Researcher: An arginine on one helix of the target, a putative N-acetyltransferase from Aeromonas diversa, is flanked by several residues of our nanobody binder. Both chains are numbered sequentially, with no antibody scheme.

Target: MTLTLRYEPLQSHHLKALAEVLMSPAVYQHIGGEVPPLHQFTLGLERAIAGPPAHCQDQRWLNYLVRSESGAILGRLEATIHHQIAEVAFLLSPDYWGRGIGTRALTWLHDEIYRVSGVREYWATTVHDNLRCQHLLTRCGYQGCAVPTHPLLSYDEGDLVFRYIMAV

Starting binder: EVQLVESGGGLVQPGGSLRLSCAASGFGLDPHNMSWVRQAPGKGLEWVSYIDWDGDTNNYADSVKGRFTISRDNSKNTLYLQMNSLRAEDTASYYCARDPPTGKLYDVWGQGTLVTVSS

The two are predicted to dock like this:
Amino acid sequence: MTLTLRYEPLQSHHLKALAEVLMSPAVYQHIGGEVPPLHQFTLGLERAIAGPPAHCQDQRWLNYLVRSESGAILGRLEATIHHQIAEVAFLLSPDYWGRGIGTRALTWLHDEIYRVSGVREYWATTVHDNLRCQHLLTRCGYQGCAVPTHPLLSYDEGDLVFRYIMAV
Amino acid sequence: EVQLVESGGGLVQPGGSLRLSCAASGFGLDPHNMSWVRQAPGKGLEWVSYIDWDGDTNNYADSVKGRFTISRDNSKNTLYLQMNSLRAEDTASYYCARDPPTGKLYDVWGQGTLVTVSS
């Protein structure tokens, strides 16, 4: 039986339960090294939920919770839309890795970005050691590429860069 | 391990001044745009100020324009917020953070420093 997924806008009342699912060494091994204190995890996501300040008027920030049909929290999705591209990111509970959930969630996110904005060009960054993320991106149609000349807000020096243009 | 540490908060009377510092470690500040945000007791987050990587572009929330000045010293890996003409409404925990917060699935920011403006 295929697990049914539900997606909803991330809200502040989700953050405690989301932290319990995502604040683990396995999750942070390839994205920051250490699990942050709960307060910092929560404040970071509250900033993202509050949306872009006045100096970022040309950006849209999208944040979603991923659930099973039974209500279990599986992870989160994010997109930053700017300059007619979207930079995407995703984080899933280790309990749900290896089940095709990442592919389905990212595909849903692409469709949602297109639905709300018309943007079809998606970018992601990850580190060399995060092979799971690299394989997931490749499976979703992303291709590795050089750092672009246009702004890429999520890029840190040394990151791998992936790009996908969705056919519609 | 990447880390931001804020300092310089405290109790101050209305009309007073404070200078906040944000020290970065585990990464270089110089390639990154930075913001100050604050959270008043029982309230949501409020963006306060932004500075680009080389200091050429600065922005401020309307509530602090003309009173607060953001700056950076990349050689010391440190971000600053000079707060003048403080008001009771500026009472909050102040945080520095990389800007924008998105794209890494976690935000790099510090523990905060408390500013209390009280007569």
């Amino acid at each position: 039986m295929t697990l049914t997924l539900r997606y909803e806008p991330l809200q502040s009342h989700h953050l405690k339960a989301l932290a319990e699912v995502l604040m683990s060494p396995a999750v942070y091994q390839h994205i920051g090294g250490e699990v942050p204190p709960l307060h910092q995890f929560t404040l970071g996501l509250e900033r993202a939920i509050a949306g872009p300040p006045a100096h970022c008027q040309d950006q849209r920030w999208l944040n979603y919770l991923v659930r099973s049909e039974s209500g279990a929290i599986l992870g989160r999705l994010e997109a930053t839309i700017h300059h007619q591209i979207a930079e995407v990111a995703f984080l899933l509970s280790p309990d749900y890795w290896g089940r095709g959930i990442g592919t389905r969630a990212l595909t849903w996110l692409h469709d949602e970005i297109y639905r709300v904005s018309g943007v079809r060009e998606y970018w992601a960054t990850t580190v060399h050691d995060n092979l799971r993320c690299q394989h997931l991106l490749t499976r979703c149609g992303y291709q590795g590429c050089a750092v672009p000349t246009h702004p890429l807000l999520s890029y840190d020096e040394g990151d791998l860069v992936f790009r996908y243009i969705m056919a519609v | 391990e990447v880390q931001l540490v804020e300092s310089g908060g405290g109790l101050v009377q209305p009309g007073g001044s404070l200078r906040l510092s944000c020290a970065a470690s585990g990464f270089g500040l110089d390639p990154h745009n930075m913001s100050w945000v604050r959270q008043a007791p029982g309230k949501g987050l409020e963006w306060v100020s932004y500075i680009d990587w080389d200091g050429d572009t600065n922005n401020y929330a309307d509530s602090v324009k003309g009173r607060f000045t953001i700056s950076r010293d990349n050689s010391k890996n440190t971000l600053y917020l000079q707060m003048n003409s403080l008001r009771a409404e500026d009472t909050a925990s102040y945080y520095c953070a990389r800007d924008p917060p998105t794209g890494k699935l976690y935000d790099v920011w510090g523990q905060g420093t408390l500013v209390t403006v009280s007569s």

Modeller: That is the target's R47. The binder's framework lies along its helix and near target H55, while the CDR3 loop reaches the strands carrying target E78 and A89. Every structure and binding outcome here is a computer prediction, not a measurement.

Researcher: The first round is P100T. What does the proline touch?

Modeller: Target W61 and L153. With threonine, computed binding goes down and no reliable pose emerges. Proline's rigidity may help this version of the loop.

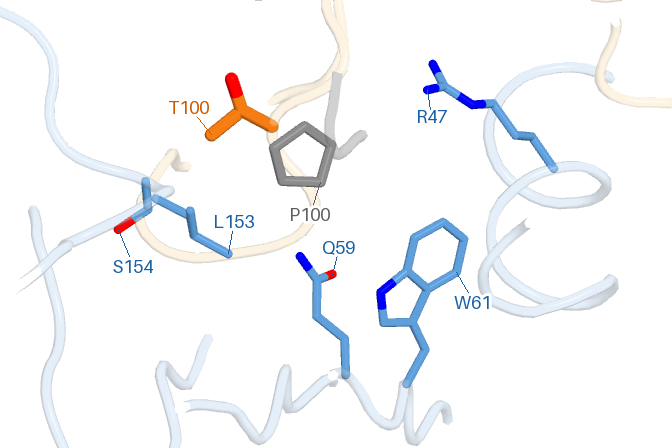
P100T near target W61 and L153, with the old side chain gray, the new orange and target residues blue. The close-ups each come from a single predicted structure, whose polar contacts are dashed; the text goes by what most predictions agree on, which may be fewer bonds.

Researcher: And G103S, again on the starting design?

Modeller: The glycine's backbone hydrogen-bonds to target E78. Computed binding goes down. The pose is too uncertain to show why serine fares poorly in this setting.

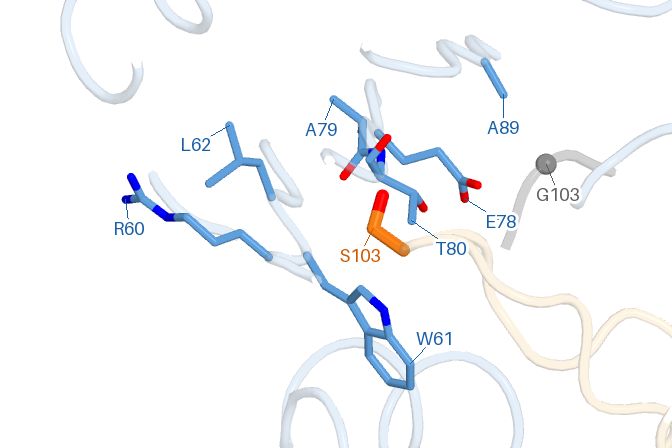
G103S near target E78, T80 and A89.

Researcher: What about A97P, R98K and D99G together?

Modeller: A97 grazes target R47. R98 hydrogen-bonds to R47 through its backbone and pairs with target D156, while D99 pairs with R47 and hydrogen-bonds to H55. Down goes computed binding, with no dependable pose. Losing the aspartate's charge could matter, but no substitution is isolated.

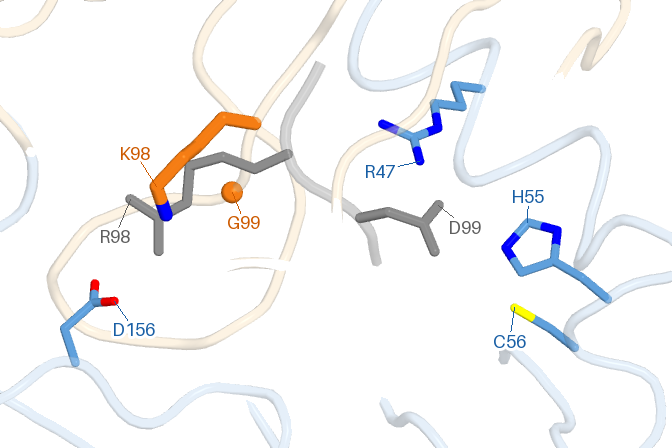
D99G and R98K near target R47, H55 and D156.

Researcher: Next come S35Y, T102S and G103F.

Modeller: S35, in CDR1, brushes target R47 and H55. T102 hydrogen-bonds to target E78 and T80, and G103 to E78. The trio sends computed binding down and leaves the pose unresolved. Two new aromatic rings may crowd the interface.

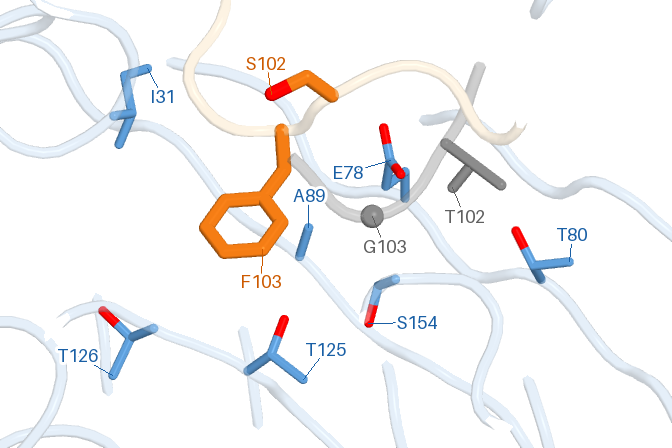
G103F and T102S near target E78, T80 and A89.

Researcher: How does Y106S fare?

Modeller: The tyrosine rests against target Y28 and I31. Computed binding goes up, making this the running best. Serine finds no stable partner and binder T102 loses its bond to target E78, so the contacts don't explain the gain.

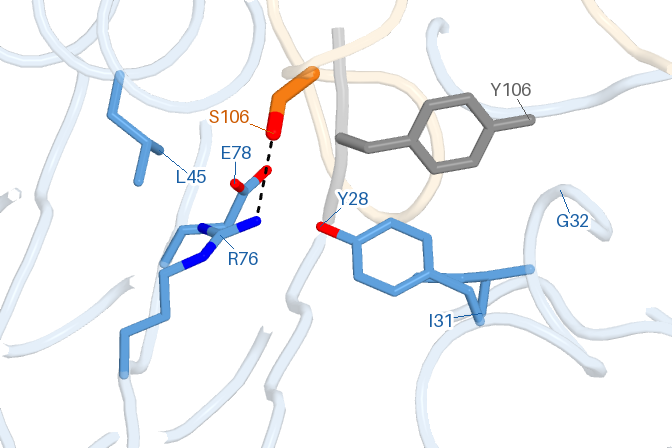
Y106S near target Y28 and I31.

Researcher: On that design, what do Y50F, D99H and P101I do?

Modeller: Y50, in CDR2, leans on target H55. D99 engages H55 and R47, and P101 sits against target R47, A48 and W61. Computed binding goes down sharply, without a credible pose. Removing both an acid and a loop-stiffening proline may be responsible.

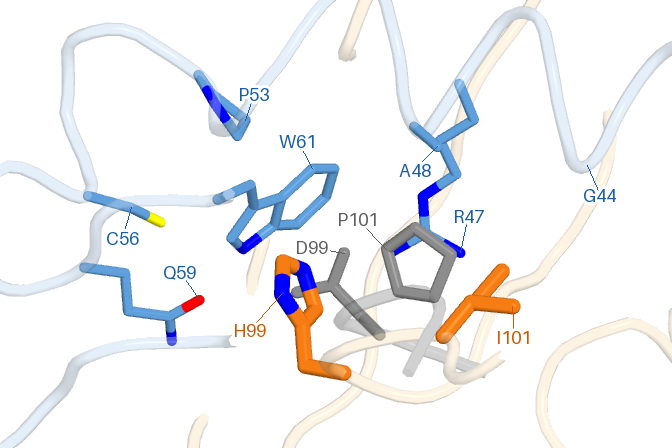
D99H and P101I near target R47, A48 and W61.

Researcher: And S35A, Y50F and P100N?

Modeller: S35 skims target R47 and H55, Y50 meets H55, and P100 meets W61 and L153. This combination takes computed binding down. With no settled pose, the cause stays open.

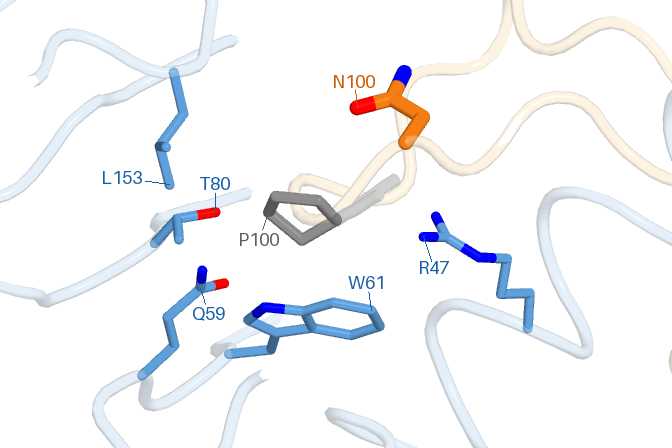
P100N near target W61 and L153.

Researcher: What of D99Q, P101M and S106K?

Modeller: D99 holds target R47 and H55, P101 touches R47, A48 and W61, and S106 has no regular partner. Computed binding goes a long way down, and the placement is uncertain. Removing an acid and adding a base may suit the area around R47 poorly.

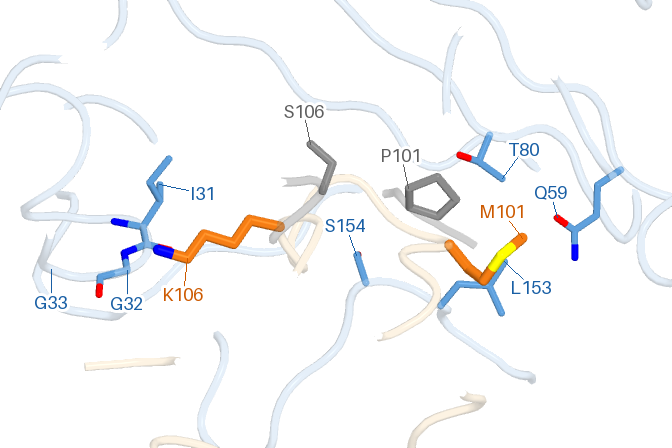
P101M and S106K near target I31, T80 and L153.

Researcher: Take T102E alone.

Modeller: The threonine now only grazes target E78 and T80. Computed binding goes down steeply. There is no trustworthy pose, but a carboxylate beside E78 would plausibly be repelled.

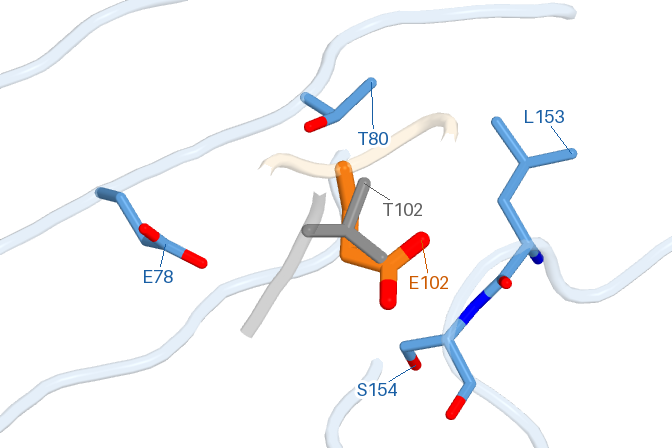
T102E near target E78 and T80.

Researcher: How about S35W, D99Q and P101E?

Modeller: S35 lightly touches target R47 and H55, D99 bonds to both, and P101 lies against R47, A48 and W61. Computed binding goes far down, with no clear pose. Added bulk, the lost salt bridge or a charge replacing proline could each contribute.

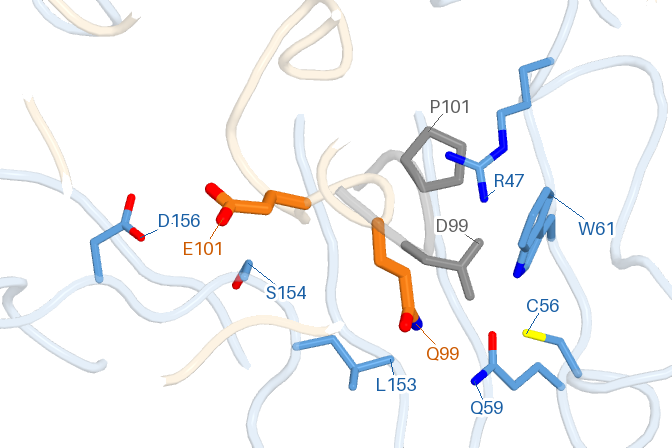
P101E and D99Q near target R47 and W61.

Researcher: And P101A by itself?

Modeller: It replaces the ring nestled against target R47, A48 and W61. Computed binding goes down and the pose becomes unreliable. Alanine offers less surface and more backbone freedom, so the proline probably supplies fit, loop shape or both.

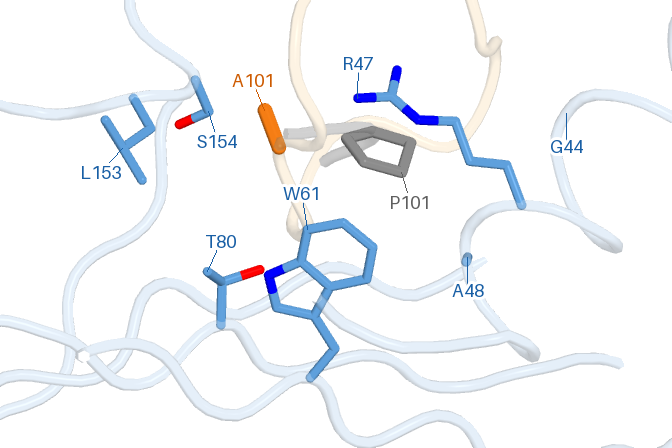
P101A near target R47, A48 and W61.

Researcher: What does G103S do with Y106S in place?

Modeller: The glycine still bonds to target E78 through its backbone. This time computed binding goes up, giving a new running best. Serine keeps that bond, adds another to E78 and touches target L91. Binder T102 regains its bond to E78, while P100 reaches target T80 and K104 reaches T125. Only position 106 differs from the second round, so shrinking it may let the loop accommodate serine.

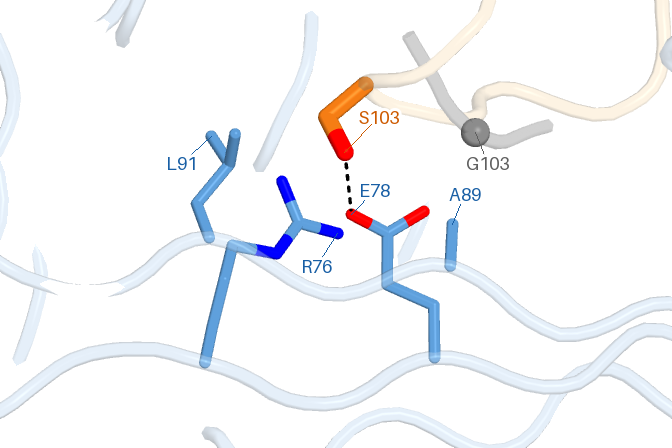
G103S near target E78 and L91.

Researcher: From there, consider D99E, P101L and S103D.

Modeller: D99 pairs with target R47, P101 contacts R47, A48 and W61, and S103 contacts E78 and L91. The set drives computed binding down heavily, leaving no convincing pose. An aspartate facing E78 is one suspect, and the missing proline another.

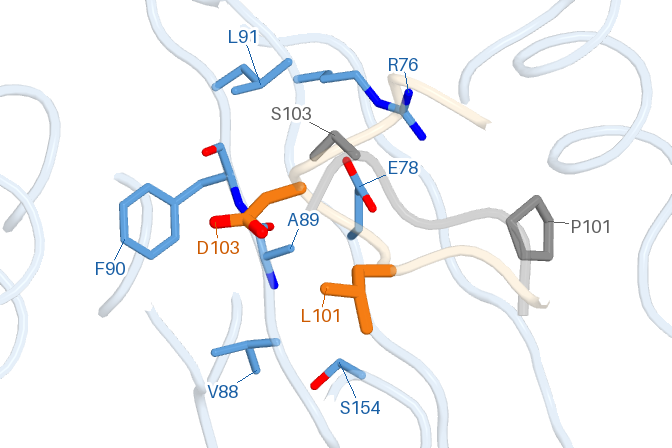
P101L and S103D near target E78, A89 and L91.

Researcher: What about just D99T?

Modeller: The aspartate forms a salt bridge with target R47. Computed binding goes down. Threonine hydrogen-bonds to R47 and touches target W61, which apparently does not compensate for the charge pairing in this pose.

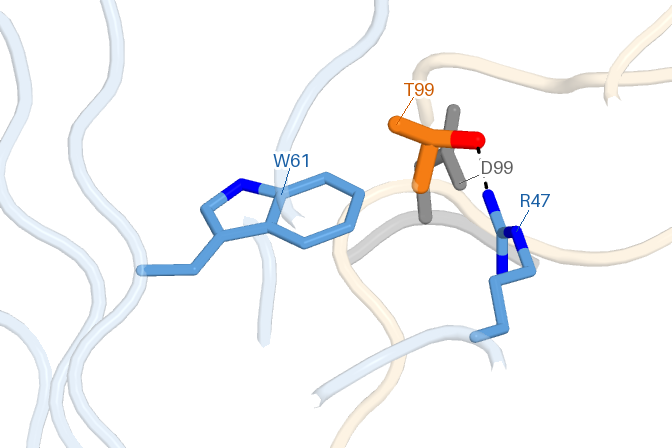
D99T near target R47 and W61.

Researcher: And S103P, K104I and L105R?

Modeller: S103 bonds to target E78 and touches L91. K104 touches target T125, bonds to the S154 backbone and pairs with D159, while L105 rests on S154. Overall, computed binding goes down. I104 meets target A89 and L91 and R105 takes over D159, but P103 scarcely reaches E78. Binder D99 gains a bond to target H55, while H32 loses D156 and P100 loses W61 and T80. Proline has neither a backbone NH nor a hydroxyl for E78, a likely cost.

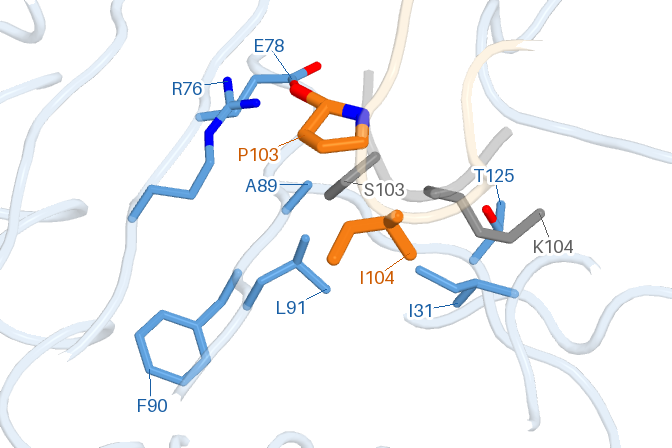
K104I and S103P near target E78, A89 and L91.

Researcher: What happens with P100T, T102M and K104I?

Modeller: P100 lies against target W61, T80 and L153, T102 bonds to E78, and K104 engages T125, S154 and D159. Computed binding goes up, and this becomes the running best. The pose shifts. T100's backbone bonds to target R47, and M102 lies along E78, E87, V88 and S154. I104 fits against target R76, E78, A89, F90 and L91, with a backbone bond to E78.

Binder D99 trades its R47 salt bridge for H55, P101 leaves R47 and gains T80, and H32 loses its bond to D156. Broader nonpolar packing on the strands may explain the gain, though no single substitution can take the credit.

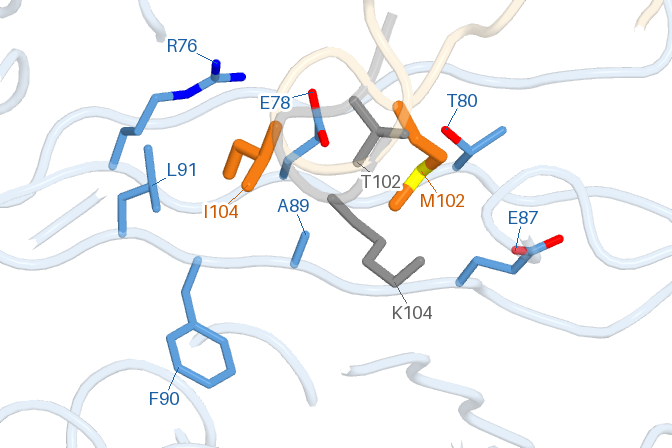
K104I and T102M near target E78, E87, A89 and L91.

Researcher: On that design, how does I104S behave?

Modeller: The isoleucine covers target R76, E78 and A89 through L91. With serine, computed binding goes down. It keeps the backbone bond to E78 and adds another, but packs only against L91. Binder S103 loses a bond to E78, and S106 its bond to target S154. This patch seems to favor nonpolar bulk.

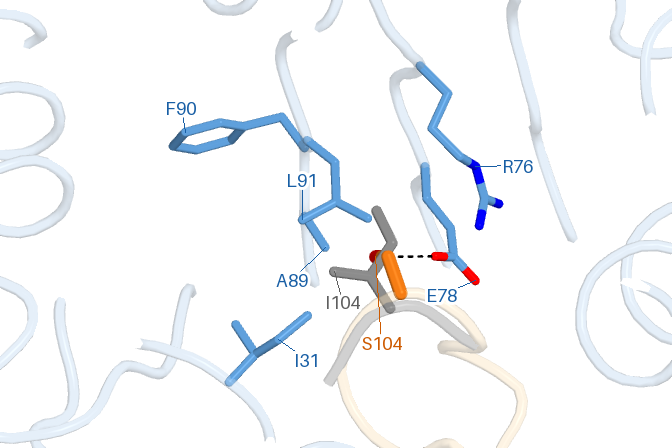
I104S near target E78, A89, F90 and L91.

Researcher: And R98S, D99Y and S106I?

Modeller: R98 holds target R47 and D156, D99 holds H55, and S106 bonds to the S154 backbone. Computed binding goes down by a wide margin, with no firm pose. Three polar anchors change together, so their shares are unknown.

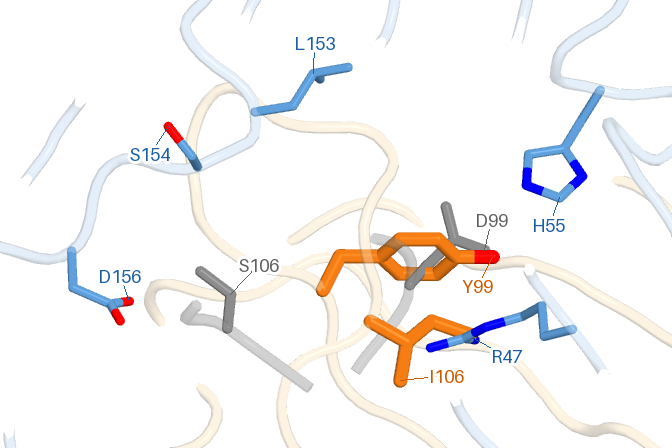
S106I and D99Y near target R47, H55 and S154.

Researcher: Which design is best overall?

Modeller: The one carrying P100T, T102M, G103S, K104I and Y106S. Its predicted binding is far better than the starting design's, with moderate confidence in the interface.

Final binder: EVQLVESGGGLVQPGGSLRLSCAASGFGLDPHNMSWVRQAPGKGLEWVSYIDWDGDTNNYADSVKGRFTISRDNSKNTLYLQMNSLRAEDTASYYCARDTPMSILSDVWGQGTLVTVSS

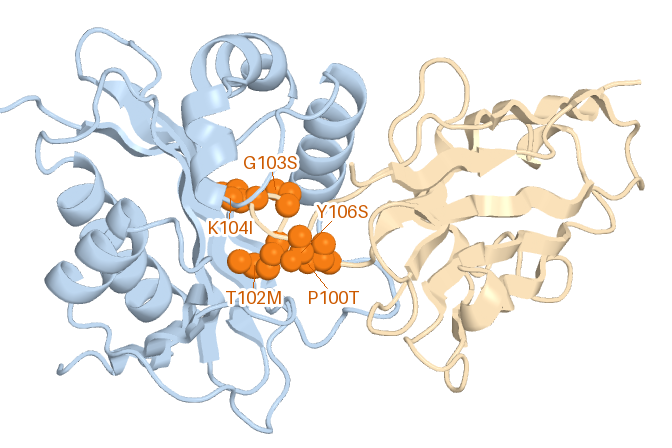
The final complex, with the target pale blue, the binder pale orange and the changed side chains as orange spheres.

Researcher: So what does this target want from a binder?

Modeller: The predictions favor a CDR3 that combines polar anchors with nonpolar packing on the strands. That means a small hydrogen-bond donor at binder 103 for target E78, isoleucine at 104 against A89 through L91, and serine at 106. Proline stays at 101, against target W61, T80 and L153. T100 and M102 are supported only as a package with I104.

Binder R98 pairs with target D156, D99 bonds to H55, and D107 pairs with R47. Binder L45, Y95 and W109 cover the helix, while W47, Y50 and N59 gather around H55, though none of these is tested alone.

The predictions disfavor acids near target E78, and every variant replacing binder D99 or P101 fares worse. Context matters too: G103S and P100T each lower computed binding on the starting design, yet both belong to the best one.